User: Which surface of the target does this nanobody cover?

Model: A patch of strands, short helices and a loop near the C-terminus of an ATP-dependent zinc protease from a Thermoleophilia bacterium, possibly just one domain. All structures and binding verdicts here are predictions, with no experiment behind them.

User: I'll number each chain sequentially, without antibody numbering.

Target: MVPPTPNELKVIGRVERVDFPRFGLLALEAKVDTGARTSSIHCTDVRVEAESEDGTSDISFTLLDPEHPDYNGRRFRARRVATRTVRSSNGEVQERHVIAADVVIAGRTIRTKFNLADREAMSYPVLLGRRLLRGNFLVDVSRTRVGDSLDEEE

Starting nanobody: QVQLVESGGGLVQAGGSLRLSCAASGFTSSISIAGWYRQAPGKEREFVAAIVWGDGSTYYADSVKGRFTISRDNAKNTVYLQMNSLKPEDTAVYYCAVRDYSLKYGSGGKVYWGQGTQVTVSS

Computed backbone of the complex, before any changes:
């Protein structure tokens, strides 16, 4: 198994807009979070469904929360690829379900893992962690939304 | 001013085909991603298909995989949805959505929506 050779690292800012095409969520605000290994997406009402025939579980969830402008109440189904135990800022221990999803950032499509962040107070619906950033992006913390300003040359 | 115009909708018998077009005009920059969404009466708008302009990646809702094909024409800033083997469940208003690249920091990345085109599949 040979990981793909990374192309040039693309510069992004500390906040970017990203797309989740399969979820129908476009231009969703995302914050770079170098304190997290794994990215997160805000969700509500996460439910574990019946175990699939290969021993893994499917989960269902609603993305975002009802107060978000792009919230549509639609339930999504995805394969749970992991569960992680995390400690919240108030010391509570939580289990977070992990899915794999395609995200488009600054014109690049990246398939990576996302924690489903249920019932957390998040100022940004998406957090971009080190796993996503490594090999793909350099972060210029003095800038925001660099990907929105890119034109592709012919 | 950016405008999206959908066309190609209509009435078709089950098993038939339609080709939807979404022509984007007024862009001063490139499209980043385009997609099709649909809304049946009394239901929420749902994802159908999307295409990433830069790398050509395509995505489909499970309900349409193998029947629908999204494609693009870069020169015309137009996205297409070829719909084959249509079912009565595909009846909906189909909306085109497009996100552009911005030419300036802080002003880009808007998502534009078309007015919709009706697709009606009779049994």
């Amino acid at each position: 198994m040979v990981p793909p050779t990374p192309n040039e690292l693309k510069v992004i800012g500390r906040v970017e807009r990203v797309d989740f095409p399969r979820f129908g969520l476009l231009a969703l605000e995302a914050k770079v979070d170098t304190g997290a290994r794994t990215s997160s997406i805000h969700c509500t009402d996460v439910r574990v469904e019946a175990e699939s025939e290969d021993g893994t579980s499917d989960i269902s969830f609603t993305l975002l929360d009802p107060e978000h402008p792009d919230y549509n109440g639609r339930r999504f189904r995805a394969r749970r690829v992991a569960t992680r135990t995390v400690r919240s800022s108030n010391g509570e221990v939580q289990e977070r379900h992990v899915i794999a999803a395609d995200v488009v950032i600054a014109g690049r499509t990246i398939r990576t893992k996302f924690n489903l962040a249920d019932r957390e107070a998040m100022s940004y619906p998406v957090l971009l962690g080190r796993r996503l950033l490594r090999g793909n992006f350099l972060v210029d913390v003095s800038r925001t939304r660099v990907g929105d300003s890119l034109d592709e040359e012919e | 001013q950016v405008q999206l115009v959908e066309s190609g909708g209509g009435l078709v018998q089950a098993g038939g085909s339609l080709r939807l077009s979404c022509a984007a005009s007024g862009f001063t920059s490139s499209i980043s991603i385009a997609g099709w969404y649909r809304q049946a009466p009394g239901k929420e708008r749902e994802f159908v298909a999307a295409i990433v302009w830069g790398d050509g990646s395509t995505y489909y809702a499970d309900s349409v995989k193998g029947r629908f094909t999204i494609s693009r024409d870069n020169a015309k800033n137009t996205v297409y949805l070829q719909m084959n083997s249509l079912k009565p469940e595909d009846t909906a208003v189909y909306y085109c959505a497009v996100r552009d690249y911005s030419l300036k920091y802080g002003s880009g990345g808007k998502v534009y929506w078309g007015q919709g085109t009706q697709v009606t599949v009779s049994s």

True or false: with Y59V/R99Q/V111Y, the nanobody no longer binds as well as the starting design.

Model: True, predicted binding is weaker. Originally, CDR3's R99 forms salt bridges with target D19 and D148, CDR2's Y59 rests on target P21, D102 and T109, and CDR3's V111 meets target L26. The mutant has no reliable pose. Neutral glutamine cannot make salt bridges, but any of these replacements could be responsible.

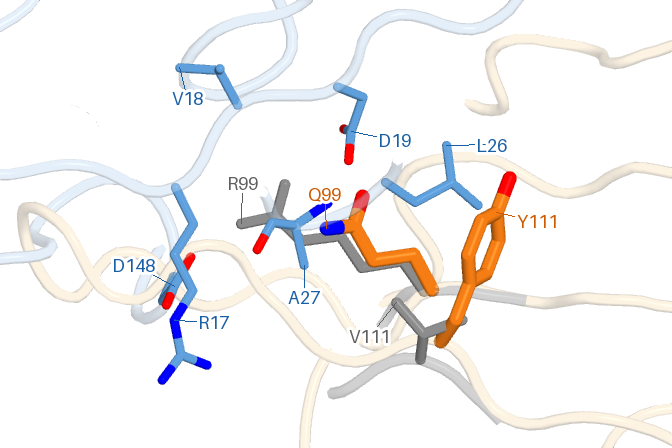
R99Q/V111Y near target D19, L26 and D148, with old side chains gray, new ones orange and target residues blue. In every panel, a dashed line is a polar contact in that particular model; a bond that most other predictions lack is treated as absent in the text.

User: Is R99L/Y101N/Y105N an upgrade or a downgrade?

Model: A predicted downgrade. Besides R99's charge, it removes two CDR3 rings: Y101, lying against target L150, and Y105, which hydrogen-bonds to target R143. The placement becomes uncertain, and the three effects cannot be separated.

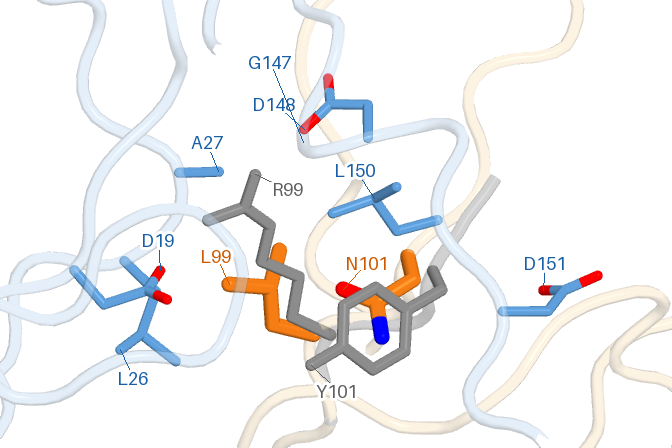
R99L/Y101N near target D19, D148 and L150.

User: V52L/R99Y/K104S: keep or toss?

Model: Toss; modelled binding worsens. CDR2's V52 sits against target V104, while the binder's K104 has no lasting contact. Again no dependable pose emerges. Losing R99 is the common thread, which suggests the acidic patch needs a positive partner.

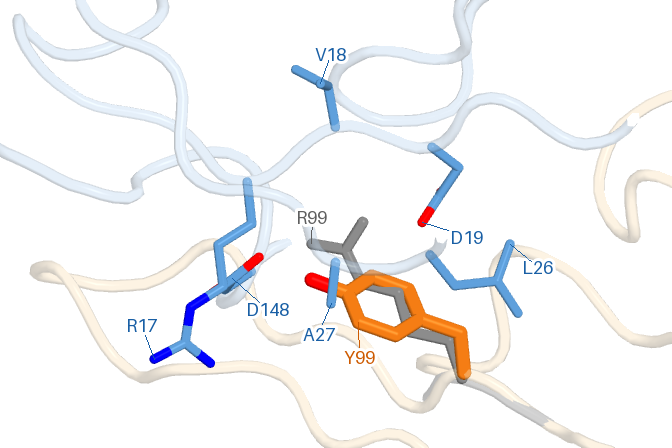
R99Y near target R17, D19 and D148.

User: True or false: G109Y leaves binding weaker.

Model: True, as computed. This CDR3 glycine grazes target R17, A27 and D148, and with tyrosine the nanobody has no clear placement. The ring may crowd the area R99 occupies, or the loop may need glycine's flexibility.

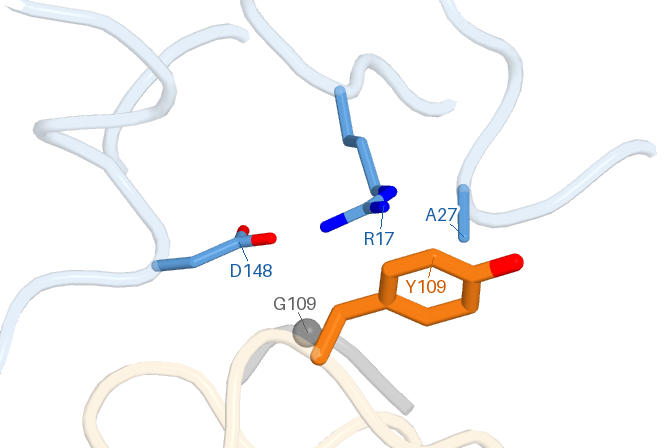
G109Y near target R17, A27 and D148.

User: Upgrade or downgrade for W53L/Y101I/L103S?

Model: A predicted upgrade, and it becomes the current lead. CDR2 position 53 has no stable contact either way. I101 gives up tyrosine's packing on target L150 and just brushes D148, while position 103 shifts its light touch from target D148 to S149 and L150. These contacts don't explain the gain, and no single replacement can claim it.

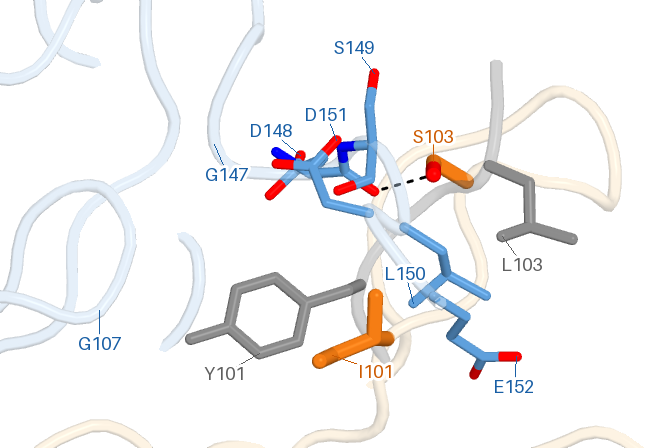
Y101I/L103S near target D148, S149 and L150.

User: I101S on that lead: keep or toss?

Model: Either; predicted binding is about the same, so I101 stays. Serine skims target D148 as isoleucine does, plus S149, and the binder's D55 gains a backbone hydrogen bond with target G107. A hydrophobic side chain seems unnecessary at 101 here.

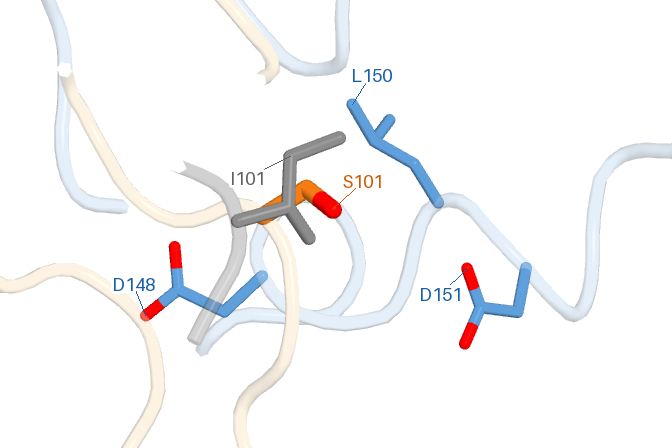
I101S near target D148, L150 and D151.

User: True or false: G54F binds less well than the current lead.

Model: False; it is expected to bind about as well. In CDR2, phenylalanine packs against target G107, which glycine only grazes, and the binder's V111 picks up target A27. The added contact brings no clear benefit, so G54 stays.

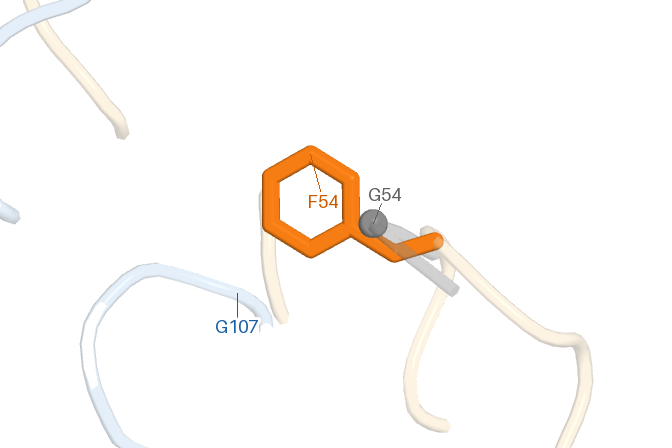
G54F beside target G107.

User: Is I33H/Y59L/R99E an upgrade or a downgrade?

Model: A large predicted downgrade. CDR1's I33 covers target D19, P21 and L26, and Y59 covers target P21 and D102; the mutant has no trustworthy pose. Glutamate at 99 would face two aspartates, so repulsion is plausible, though the other replacements may contribute.

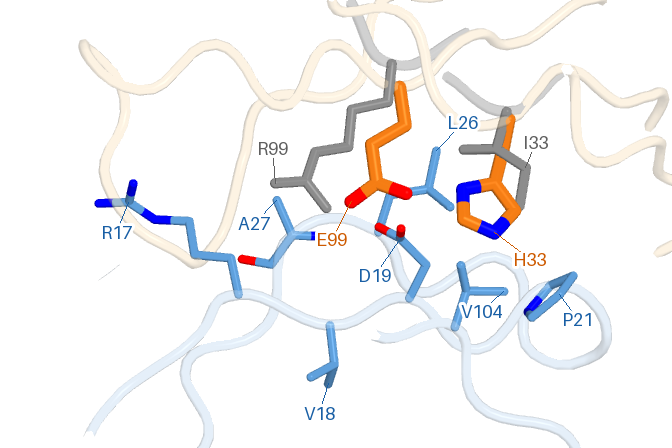
I33H/R99E near target D19, P21 and L26.

User: I33V: keep or toss?

Model: Keep; computed binding improves, making this the current lead. Valine retains target D19 and trades P21 and L26 for target V104. Being one carbon smaller yet still branched and nonpolar, it may let the surfaces settle together more comfortably.

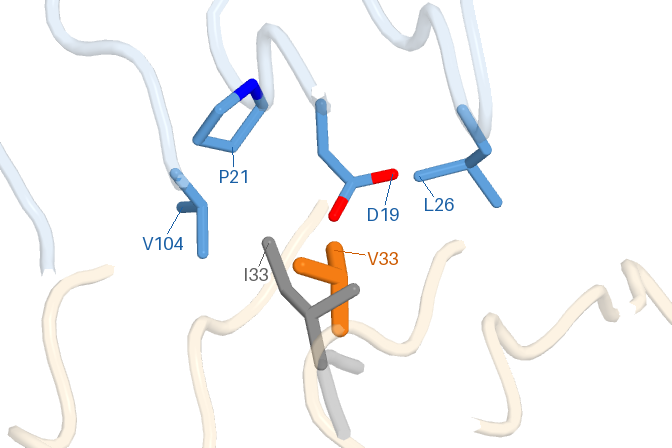
I33V among target D19, P21, L26 and V104.

User: True or false: G108R weakens binding.

Model: True, and the predicted loss is large. The backbone of CDR3's G108 hydrogen-bonds to target R17. Arginine instead forms a salt bridge with target D70, outside the usual site. Its bulk and charge may be unwelcome beside R17.

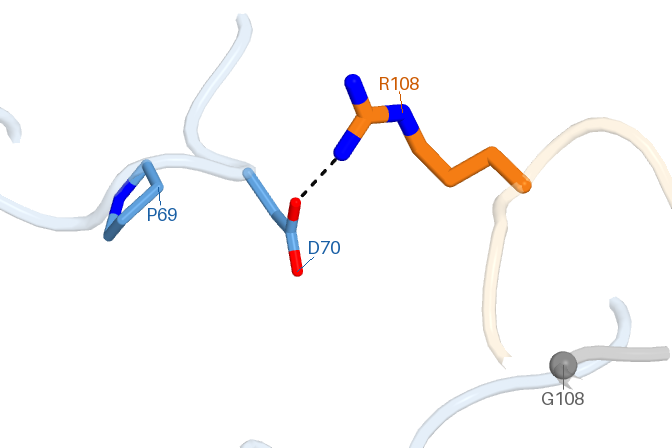
G108R with target P69 and D70.

User: Upgrade or downgrade for Y105G?

Model: An upgrade in the model, and the current lead now includes it. By this stage Y105 holds no persistent target contact, and neither does glycine. Contacts offer no explanation, though CDR3 may adjust more freely.

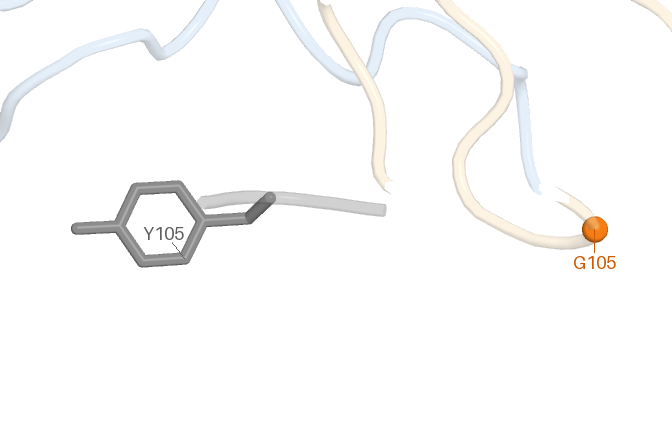
Y105G, with no target residue close enough to draw.

User: I31F: keep or toss?

Model: Toss; predicted binding falls. Neither residue at this CDR1 position engages the target steadily, but the framework's contacts change. Y37 loses its hydrogen bond to the backbone of target G24, and F47 leaves target F23 and G24 for P21. The effect looks indirect.

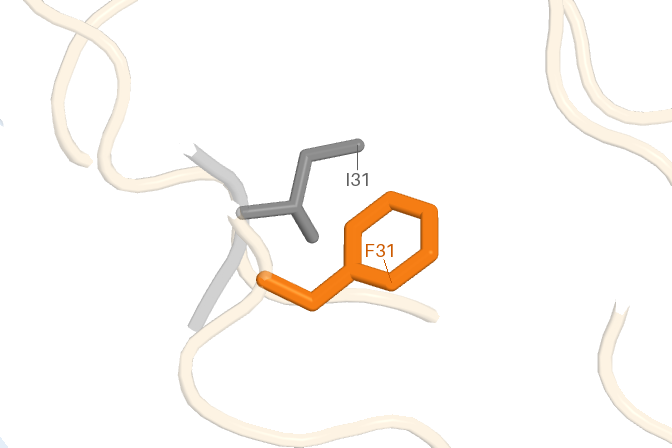
I31F, with no target residue close enough to draw.

User: True or false: D55E/Y59G/R99Q binds less well than the current lead.

Model: True, far less well by prediction, and the pose changes. CDR2's D55 hydrogen-bonds to target T109, whereas E55 ends up near the like-charged target D148. G59 only brushes target P21, losing tyrosine's packing and its hydrogen bond to target D102. Q99 leaves both salt bridges behind and skims target N72 and R74. Several anchors go at once, so none takes sole blame.

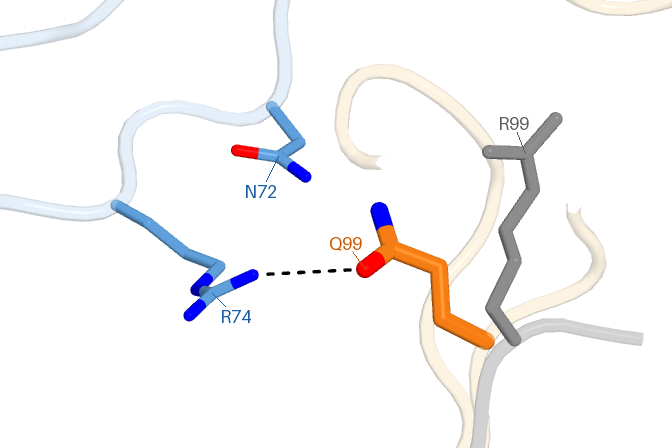
R99Q near target N72 and R74.

User: Is I101V/S102I/S103V an upgrade or a downgrade?

Model: A steep predicted downgrade. In the current lead, I101 packs on target L150 and pairs with its backbone, and S103 rests on target D151. V101 still packs there, but the backbone bonding passes to I102, previously a glancing contact, and V103 loses D151. Elsewhere, the binder's V33, Y37 and F47 lose target L26, the G24 hydrogen bond and F23, respectively, despite new framework contacts with P21. Consecutive branched residues may shift the loop and tilt the nanobody.

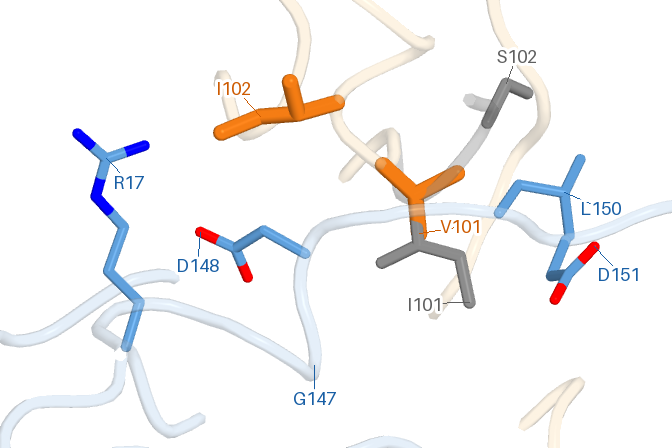
I101V/S102I near target D148, L150 and D151.

User: T28I: keep or toss?

Model: Toss; binding is expected to weaken. CDR1's T28 lightly touches target D151, and isoleucine loses that. The same contacts with target L26, G24 and F23 disappear, binder Y37 moves to target P21, and binder R45 nears the like-charged target R74. Again, a small shift of the whole nanobody seems likely.

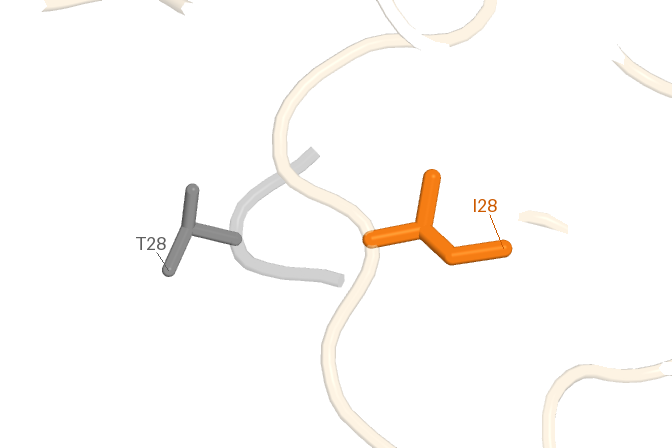
T28I, with no target residue close enough to draw.

User: Which design comes out best?

Model: The one carrying I33V/W53L/Y101I/L103S/Y105G, with a confidently modelled interface and far better predicted binding than the start.

Final nanobody: QVQLVESGGGLVQAGGSLRLSCAASGFTSSISVAGWYRQAPGKEREFVAAIVLGDGSTYYADSVKGRFTISRDNAKNTVYLQMNSLKPEDTAVYYCAVRDISSKGGSGGKVYWGQGTQVTVSS

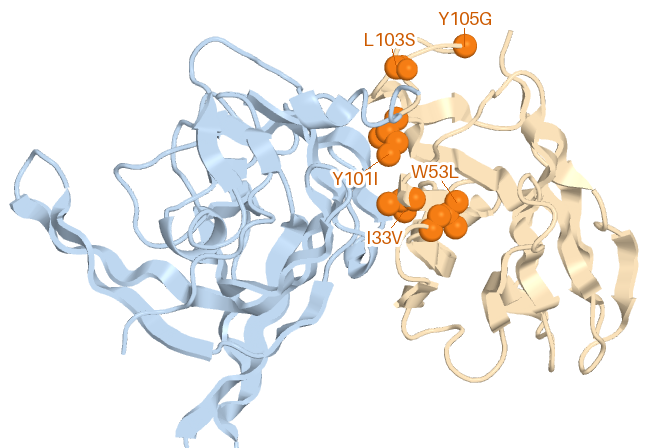
The final complex, with the target pale blue, the binder pale orange and side chains changed from the start as orange spheres.

User: So what does this target want from a binder?

Model: The predictions favor arginine at binder position 99, bridging target D19 and D148, although it is never replaced alone. Around it, they favor compact nonpolar side chains: V33 and V111 on target L26, and A50 and V52 on target P21.

Aromatic Y37 and F47 cover the target's R22 to G24 stretch, and Y59 both packs and hydrogen-bonds at target D102. At the edges, the binder's D55, D62 and S30 give polar partners to target T109, R22 and D151. CDR3 meets target L150 through I101's backbone and side chain, with small S103 against target D151.

The predictions favor glycine at binder positions 105, 108 and 109. They disfavor bulk at the latter two, combinations that remove R99's charge, a run of branched residues at 101 to 103, and larger hydrophobic residues at 28 or 31, which appear to loosen the framework's hold on target F23 and G24.